Biochemist: The target is a DUF1330 domain-containing protein from unclassified Pelagibacteraceae: MKKSKSKVQNMKKGYLIVRINISDTELFKQYPPLSTKAVEKFGGKYLIRGGTFEVVEGKWPAERTTVVEFESFDKAKEFYNSLEYNEAKKVRQESADTDFILIEGY

The starting binder is an antibody Fv: VH: QVQLVQSGAEVKKPGASVKVSCKGSGYDFTSSRIHWVRQAPGQRLEWIGEIFIVLGLPRYNQKFKGRVTLTVDISASTAYMELSSLRSEDTAVYYCARGEGRYYYLDIWGQGTLVTVSS VL: DVVMTQSPLSLPVTPGEPASISCRSSQSLSQHGRNKRLNWYLQKPGQSPQLLIYGASDRESGVPDRFSGSGSGTDFTLKISRVEAEDVGVYYCMQKLQGIVTFGQGTKVEIK

The predicted pose of the binder on its target:
């Protein structure tokens, strides 16, 4: 009988979902290069980045919506709290009004 | 305790330069901006500019562009404002203030530095 | 540049009475129903300015509840429900839009 490894569960994915309203257009131009570098360092994948959207019901008061997928919720938290994201985080906070969540996938 | 402490009063002649320092303590200096605001005797507050500390990135009121330089020494937790080609109308109290990014407010102010420009 | 216009510029008040200061901007300061760009400061005689109200209506820590802010878009108001002697000084509204800061002219509040 072949011993199987301990069953390695695929961890549920982690996501960030961000609604962005740019308040300082010139400064915000600094953000995408910084955020992209940090996201990639933590193995994140952009699923949506400022994509066209339509409000079908309710309200979605945002100019931009961004969705990034990480290998786990813990990886998403590591990204957000990382030194590598810290510079980008400060630039975003100073150039845009955002609603920023981290959420565990199904 | 969060505070900003500025350098002392200066007396300058027209055409000279002045450099005012602003030392922050009690917080992560790189998490904010330092704004510079002046007030001539009996006049309103007038914004000079700001420096976004983490990038060392200044932004200037157009009125002062070309005469003002904003810099930062992160290791010393100190911001600097240098104003050149001084004129008598530059006589004012110069304040530094910490900027907050979410609501764009200036929550901590230095004590002010009087700069007097006279011949 | 966004022009900030305060009225009145001088406001003599009787202690215990209400006071109201208006601030108007040349451009809307609201974005998606949020007023994050409008702030109020008090400069007491001989002192540095101090933050009173941020986000148009939120009191800074330690600010008495007799101070309140309201408004949106281009029209904002600071109210003092009962003026006290310690409330004298010059009140400034301030905005930051696209990284550029401007102040109102100031409203000097003094006791009659």
């Amino acid at each position: 009988m072949k011993k199987s490894k301990s069953k390695v569960q695929n961890m549920k994915k982690g996501y960030l979902i961000v609604r962005i309203n740019i308040s300082d257009t010139e400064l915000f131009k600094q953000y995408p290069p910084l955020s992209t570098k940090a996201v990639e360092k933590f193995g994140g994948k952009y699923l949506i980045r400022g994509g066209t959207f339509e409000v079908v019901e309710g309200k979605w008061p945002a100019e931009r919506t961004t969705v990034v997928e990480f290998e786990s919720f813990d990886k998403a938290k590591e990204f957000y709290n990382s030194l590598e994201y810290n510079e980008a985080k400060k630039v975003r906070q100073e150039s845009a009004d955002t609603d920023f969540i981290l959420i565990e996938g199904y | 305790q969060v505070q900003l402490v500025q350098s002392g009063a200066e007396v300058k002649k027209p055409g000279a330069s002045v450099k005012v320092s602003c030392k922050g303590s009690g917080y992560d200096f790189t998490s904010s901006r330092i704004h510079w605001v002046r007030q001539a005797p009996g006049q309103r507050l007038e914004w000079i500019g700001e420096i976004f500390i983490v990038l060392g990135l200044p932004r200037y009121n157009q009125k002062f562009k070309g005469r003002v330089t904003l810099t930062v020494d992160i290791s010393a937790s100190t911001a600097y404002m240098e104003l050149s080609s001084l004129r008598s109308e530059d006589t004012a109290v110069y304040y530094c203030a910490r900027g907050e990014g979410r609501y764009y407010y200036l929550d901590i102010w230095g004590q002010g530095t009087l700069v007097t420009v006279s011949s | 540049d966004v022009v900030m216009t305060q009225s009145p510029l001088s406001l003599p008040v009787t202690p215990g009475e209400p006071a109201s200061i208006s601030c108007r901007s040349s451009q809307s300061l609201s974005q998606h129903g949020r007023n994050k760009r409008l702030n109020w400061y008090l400069q007491k005689p001989g002192q540095s300015p101090q933050l009173l109200i941020y986000g148009a209506s939120d009191r800074e820590s330690g600010v008495p509840d007799r101070f309140s802010g309201s408004g949106s878009g281009t029209d904002f108001t600071l109210k003092i429900s009962r003026v006290e002697a310690e409330d004298v000084g010059v009140y400034y509204c301030m905005q930051k839009l696209q990284g550029i800061v401007t102040f109102g002219q100031g409203t000097k509040v003094e006791i009659k």

Where do they meet?

Structural biologist: At a helical surface bearing Leu27, Glu87, Lys90, Val91 and Glu94, with nearby loop and strand residues including Asn21, Ser23, Asp24 and Asp97. All structures and binding effects here are computed, not measured. Binder residues carry H: or L: for the heavy or light chain, target residues have no prefix, and numbering is sequential along each chain.

Biochemist: The first round is L:His32Gly. The histidine hydrogen-bonds to Asn21 and rests against it and Pro61. Should the variant keep, gain or lose binding?

Structural biologist: It is predicted to keep it. Glycine only grazes Asn21, and H:Tyr104 loses its hydrogen bond to Asp97, so these contacts seem dispensable. Without a gain, the histidine stays.

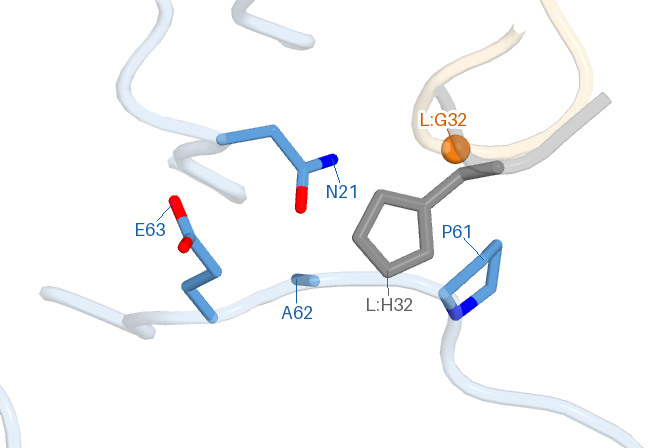
L:His32Gly near Asn21, Pro61 and Glu63, with the old side chain gray, the new one orange and target residues blue. The close-ups each come from a single predicted structure, whose polar contacts are dashed; the description keeps to bonds found in a majority of the models.

Biochemist: H:Leu55Lys + L:Gly99Asn replaces a leucine lying against Glu87 and Val91 and a glycine brushing Asp24. What is the predicted consequence for engagement?

Structural biologist: Probably far weaker engagement, so both are dropped. No reliable pose emerges. Lysine may suit the hydrophobic Val91 poorly, or asparagine may crowd its loop, but this round cannot separate them.

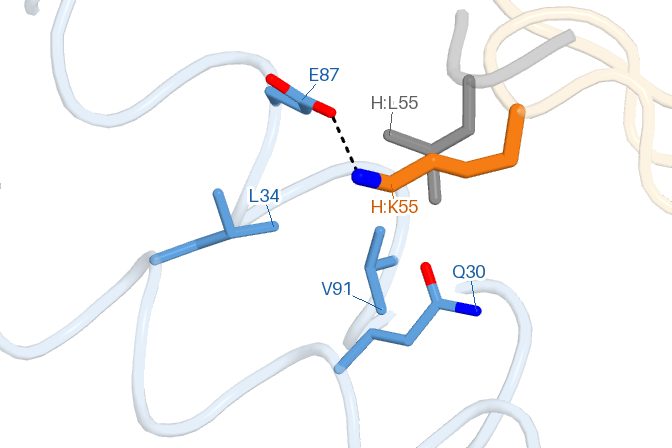
H:Leu55Lys with Gln30, Leu34, Glu87 and Val91.

Biochemist: H:Val54 leans on Lys90. What happens to affinity with H:Val54Thr?

Structural biologist: Predicted affinity holds steady, and valine stays. Threonine lies against Glu87 instead, while H:Tyr104 loses its bond to Asp97. A similarly sized polar group seems acceptable among these charged neighbours.

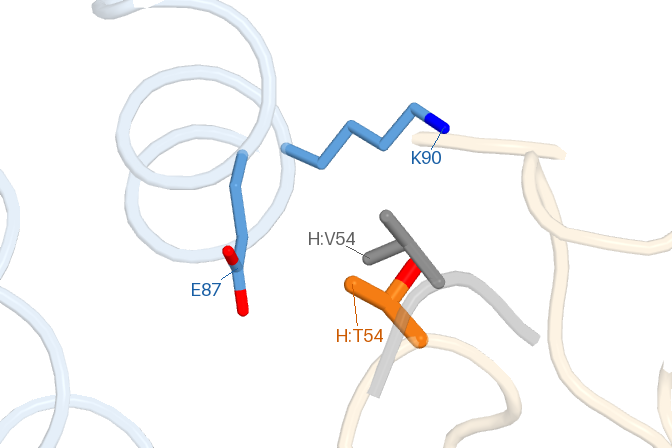
H:Val54Thr beside Glu87 and Lys90.

Biochemist: Back to the histidine against Asn21 and Pro61: does L:His32Ser improve recognition?

Structural biologist: No, modelled recognition is about the same, and histidine remains. Serine preserves the Asn21 hydrogen bond, and L:Lys36 gains contact with Asp97. As with glycine, the ring appears unnecessary.

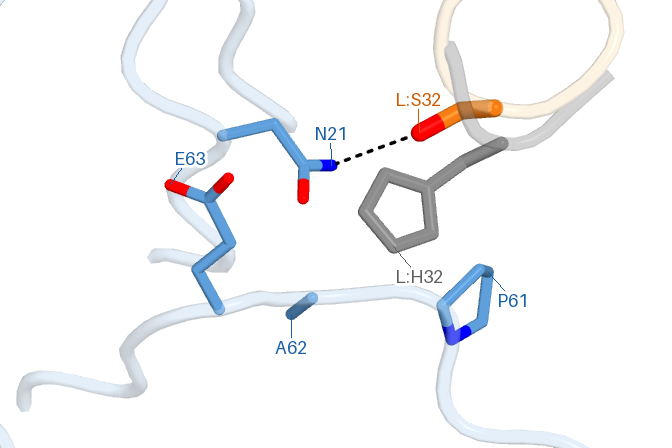
L:His32Ser near Asn21, Pro61 and Glu63.

Biochemist: H:Arg33 lies against Glu94, forms a salt bridge with it and hydrogen-bonds to its backbone. Is H:Arg33Met affinity-enhancing, affinity-reducing or neutral?

Structural biologist: Affinity-enhancing in the prediction, making this the best design so far. Methionine keeps the packing but neither polar interaction, so the contacts alone don't explain the gain. Perhaps stripping water from arginine costs more here than its bonds repay.

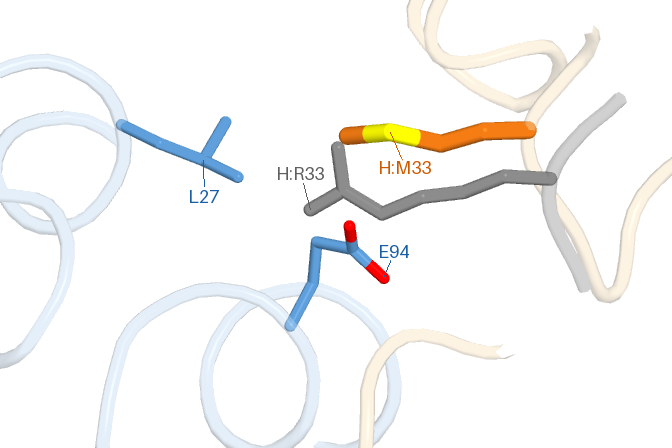
H:Arg33Met with Leu27 and Glu94.

Biochemist: On that background, H:Ser31Asp changes a serine that just reaches Lys90. Is binding kept, gained or lost?

Structural biologist: It is expected to be kept, and serine stays. Aspartate packs against Lys90 and forms a salt bridge, but H:Asp28 already pairs with that lysine, so another acid may add little.

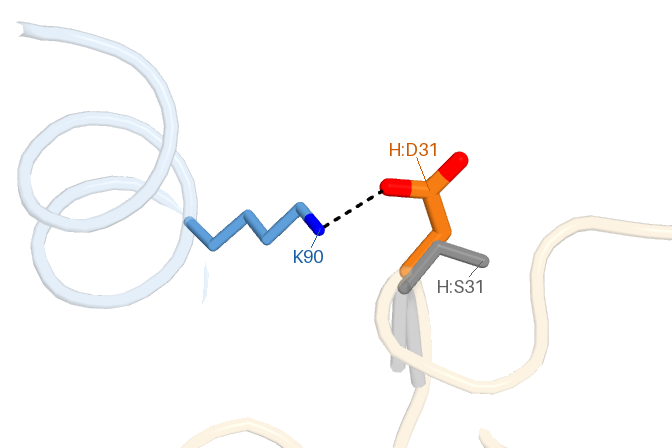
H:Ser31Asp beside Lys90.

Biochemist: H:Leu57 skims Leu27 and Gln30. Predict the effect of H:Leu57Phe on engagement.

Structural biologist: Probably no change in computed engagement, so leucine remains. The ring settles against Glu26 and Leu27, but this extra contact may be too peripheral to matter.

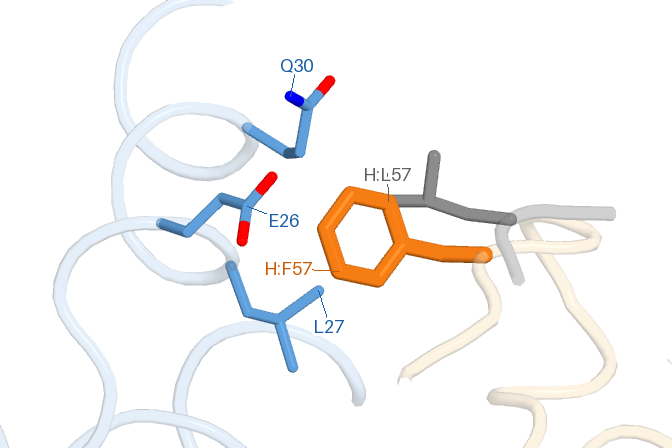
H:Leu57Phe with Glu26, Leu27 and Gln30.

Biochemist: H:Phe52 sits against Leu27, Lys90 and Val91. How does affinity respond to H:Phe52Met?

Structural biologist: It holds steady in the model, and phenylalanine stays. Methionine contacts Leu27, Val91 and Glu94, and L:Arg37 reaches Ser23, while H:Asp28 and H:Thr30 lose their bonds to Lys90. A flexible hydrophobic side chain can apparently cover this patch too.

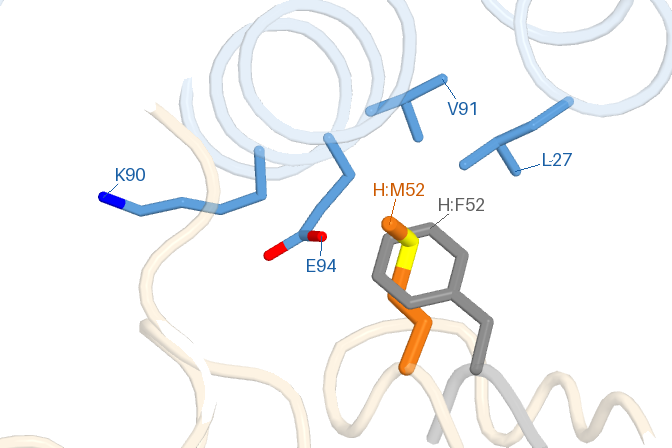
H:Phe52Met among Leu27, Lys90, Val91 and Glu94.

Biochemist: The H:Gly101 backbone hydrogen-bonds to Glu94, while L:Gln31 touches Asn21 and bonds to the Ile22 backbone. Does H:Gly101Ala + L:Gln31Leu improve recognition?

Structural biologist: Yes, predicted recognition improves, and both mutations carry forward. Alanine packs against Glu94 without that hydrogen bond, and leucine finds no lasting contact. H:Tyr104 gains a bond to the Glu94 backbone and L:Asn35 one to Asp97. Meanwhile the H:Thr30 backbone releases Lys90, and L:His32 loses its Asn21 bond and Pro61 contact. The loops may settle more favorably, but neither mutation can take the credit alone.

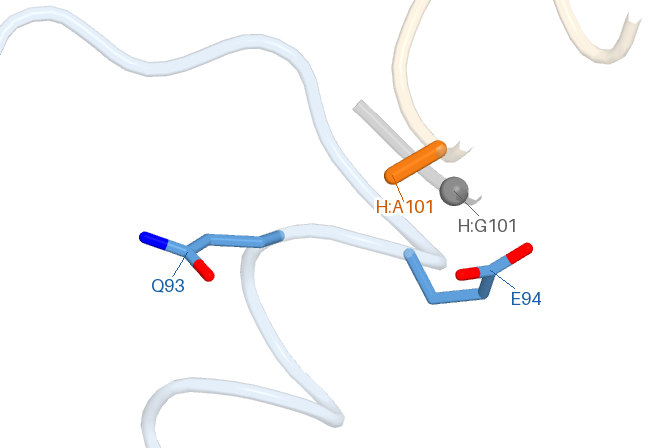
H:Gly101Ala beside Gln93 and Glu94.

Biochemist: H:Thr30 still hydrogen-bonds to Lys90 through its side chain. How would you classify H:Thr30Tyr?

Structural biologist: As affinity-reducing in the model, so threonine stays. Tyrosine merely brushes Glu87, and both the hydrogen bond and the H:Asp28 salt bridge to Lys90 disappear. Other contacts shift, with H:Val54 replacing H:Leu55 against Glu87. The ring probably puts its hydroxyl too far out to serve Lys90.

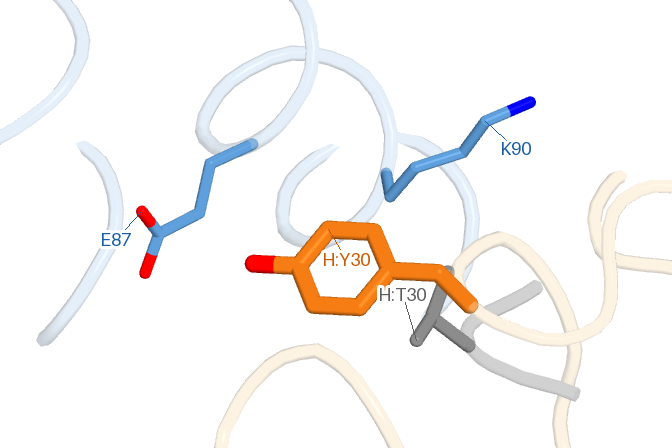
H:Thr30Tyr with Glu87 and Lys90.

Biochemist: H:Phe52 now contacts Leu27, Lys90, Val91 and Glu94. What does H:Phe52Trp do to affinity?

Structural biologist: Predicted affinity falls sharply, and the mutation is dropped. Tryptophan loses Leu27, H:Asp28 and H:Thr30 lose their bonds to Lys90, and H:Glu50 approaches the like-charged Glu94 instead of Asp24. Methionine also disrupts those Lys90 bonds without penalty, so bulk distorting the fit seems the likelier cause.

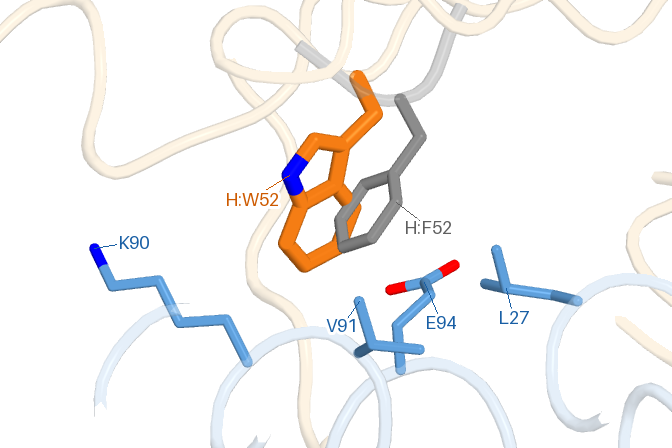
H:Phe52Trp among Leu27, Lys90, Val91 and Glu94.

Biochemist: H:Arg59 forms a salt bridge with Asp24, which L:Gly99 lightly touches. Does H:Arg59Tyr + L:Gly99Phe confer better recognition?

Structural biologist: No, computed recognition worsens greatly, and neither is kept. The binder adopts another pose, with tyrosine against Lys29 and phenylalanine against Glu26. The lost charge pair, the added bulk or both could be responsible.

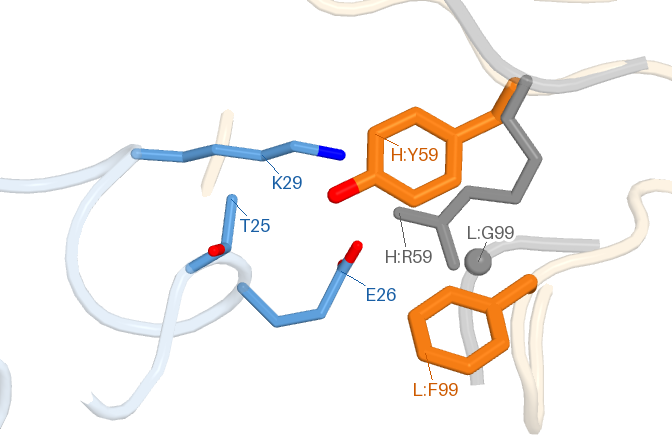
H:Arg59Tyr + L:Gly99Phe near Thr25, Glu26 and Lys29, with the old binder laid onto the new pose.

Biochemist: Classify L:Gly99Gln, which changes only that glycine beside Asp24.

Structural biologist: Strongly affinity-reducing by prediction, so glycine stays. There is no trustworthy pose to inspect. The loop may need glycine's small size or backbone freedom, which would also fit both double mutants involving this position.

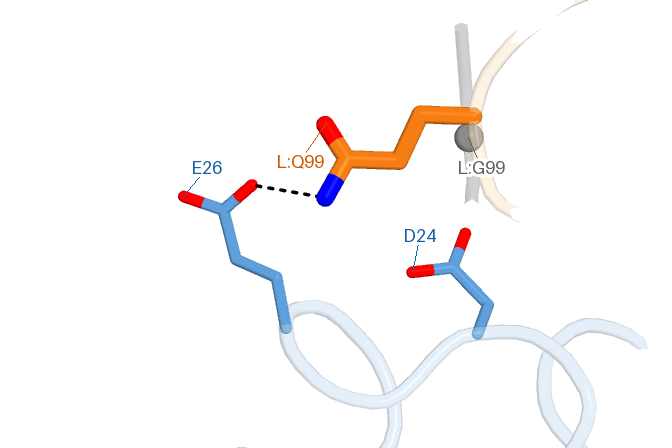
L:Gly99Gln with Asp24 and Glu26.

Biochemist: Its neighbour L:Gln98 hydrogen-bonds to the backbone and side chain of Thr25. Would L:Gln98His keep, gain or lose binding?

Structural biologist: It is expected to lose a great deal, and glutamine remains. Histidine only grazes Ser23, and new contacts elsewhere with Lys90, Ser23 and Asn21 don't compensate. The ring probably cannot reproduce the amide's reach and bonding geometry.

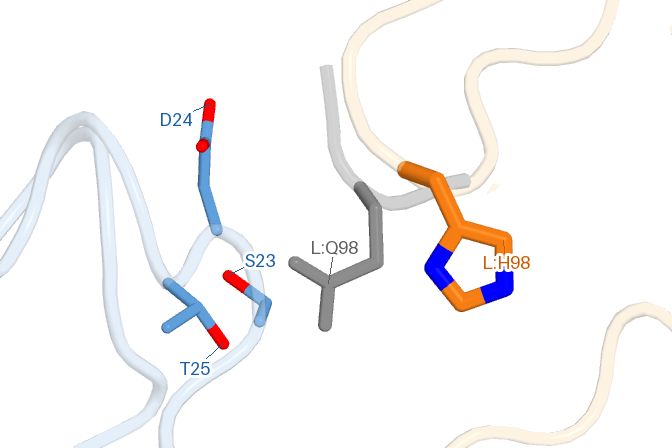
L:Gln98His near Ser23, Asp24 and Thr25.

Biochemist: H:Tyr104 hydrogen-bonds to Ser23 and the Glu94 backbone, and rests against Glu94. What do you predict for engagement with H:Tyr104Lys?

Structural biologist: Probably stronger engagement, by the model, so it joins the best design so far. Lysine gives up Ser23, keeps the backbone bond and adds a salt bridge to Glu94. L:Lys96 also pairs with Glu94, while L:Leu31 meets Ser23 and L:His32 meets Asn21. Positive charge seems to suit this approach to the glutamate.

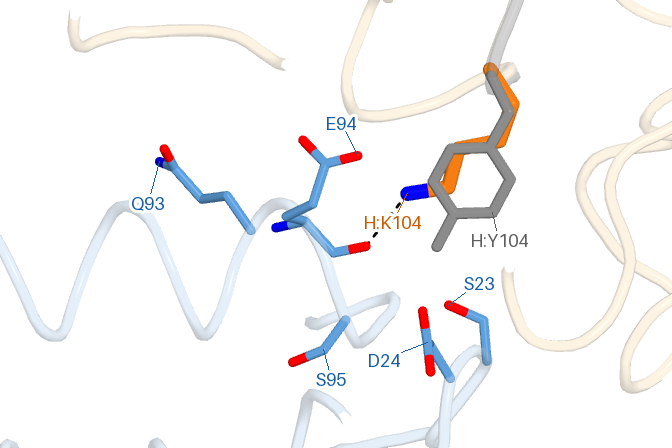
H:Tyr104Lys with Ser23, Asp24, Gln93 and Glu94.

Biochemist: H:Gly56 has no persistent target contact. What happens to affinity with H:Gly56Glu?

Structural biologist: Computed affinity holds steady, and glycine stays. Glutamate finds no stable partner either, presumably facing solvent. Elsewhere L:Asn35 packs against Asp97 and L:Arg34 moves clear of Arg19, without evident benefit.

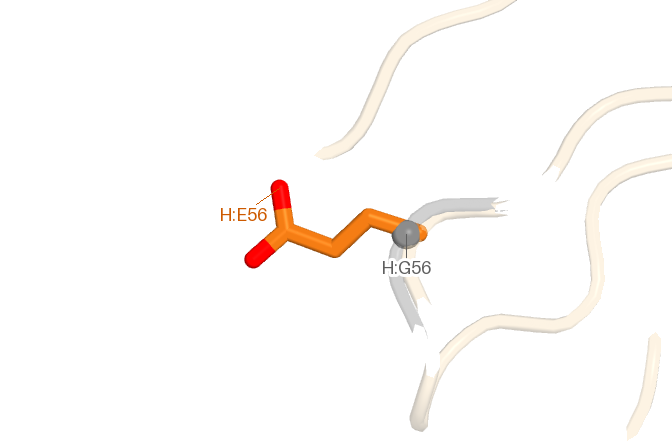
H:Gly56Glu, with no target residue close enough to draw.

Biochemist: Which design is best overall?

Structural biologist: The one carrying H:Arg33Met + H:Gly101Ala + H:Tyr104Lys + L:Gln31Leu: VH: QVQLVQSGAEVKKPGASVKVSCKGSGYDFTSSMIHWVRQAPGQRLEWIGEIFIVLGLPRYNQKFKGRVTLTVDISASTAYMELSSLRSEDTAVYYCARGEARYKYLDIWGQGTLVTVSS VL: DVVMTQSPLSLPVTPGEPASISCRSSQSLSLHGRNKRLNWYLQKPGQSPQLLIYGASDRESGVPDRFSGSGSGTDFTLKISRVEAEDVGVYYCMQKLQGIVTFGQGTKVEIK

It is predicted to bind far better than the start, though confidence in its interface is moderate.

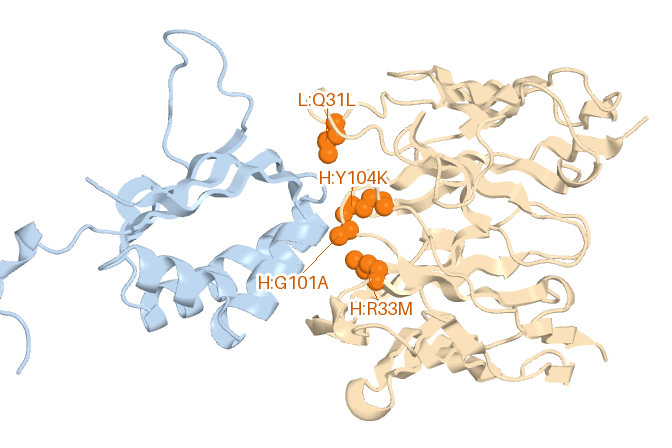
The whole final complex, target pale blue and binder pale orange, with side chains that differ from the start as orange spheres.

Biochemist: What does this target want from a binder?

Structural biologist: The predictions favor surrounding Glu94 with nonpolar packing from H:Met33 and H:Ala101 and positive charge from H:Lys104 and L:Lys96. Placement matters, since methionine outperforms arginine at H:33. They also favor phenylalanine or methionine at H:52 over Leu27 and Val91, a small hydrogen-bonding residue at H:30 for Lys90, glutamine at L:98 for Thr25, and glycine at L:99.

H:Leu55 against Val91 and H:Arg59 against Asp24 look worth preserving, though each changes only alongside L:Gly99. L:Asn35 and L:Arg37 complement Asp97, and L:Arg34 pairs with Asp99, but their importance is untested.

The predictions argue against tyrosine at H:30, tryptophan at H:52, histidine at L:98 and added bulk at L:99. The substitutions at H:31, H:54, H:56, H:57 and L:32 make little difference, even where they add a contact.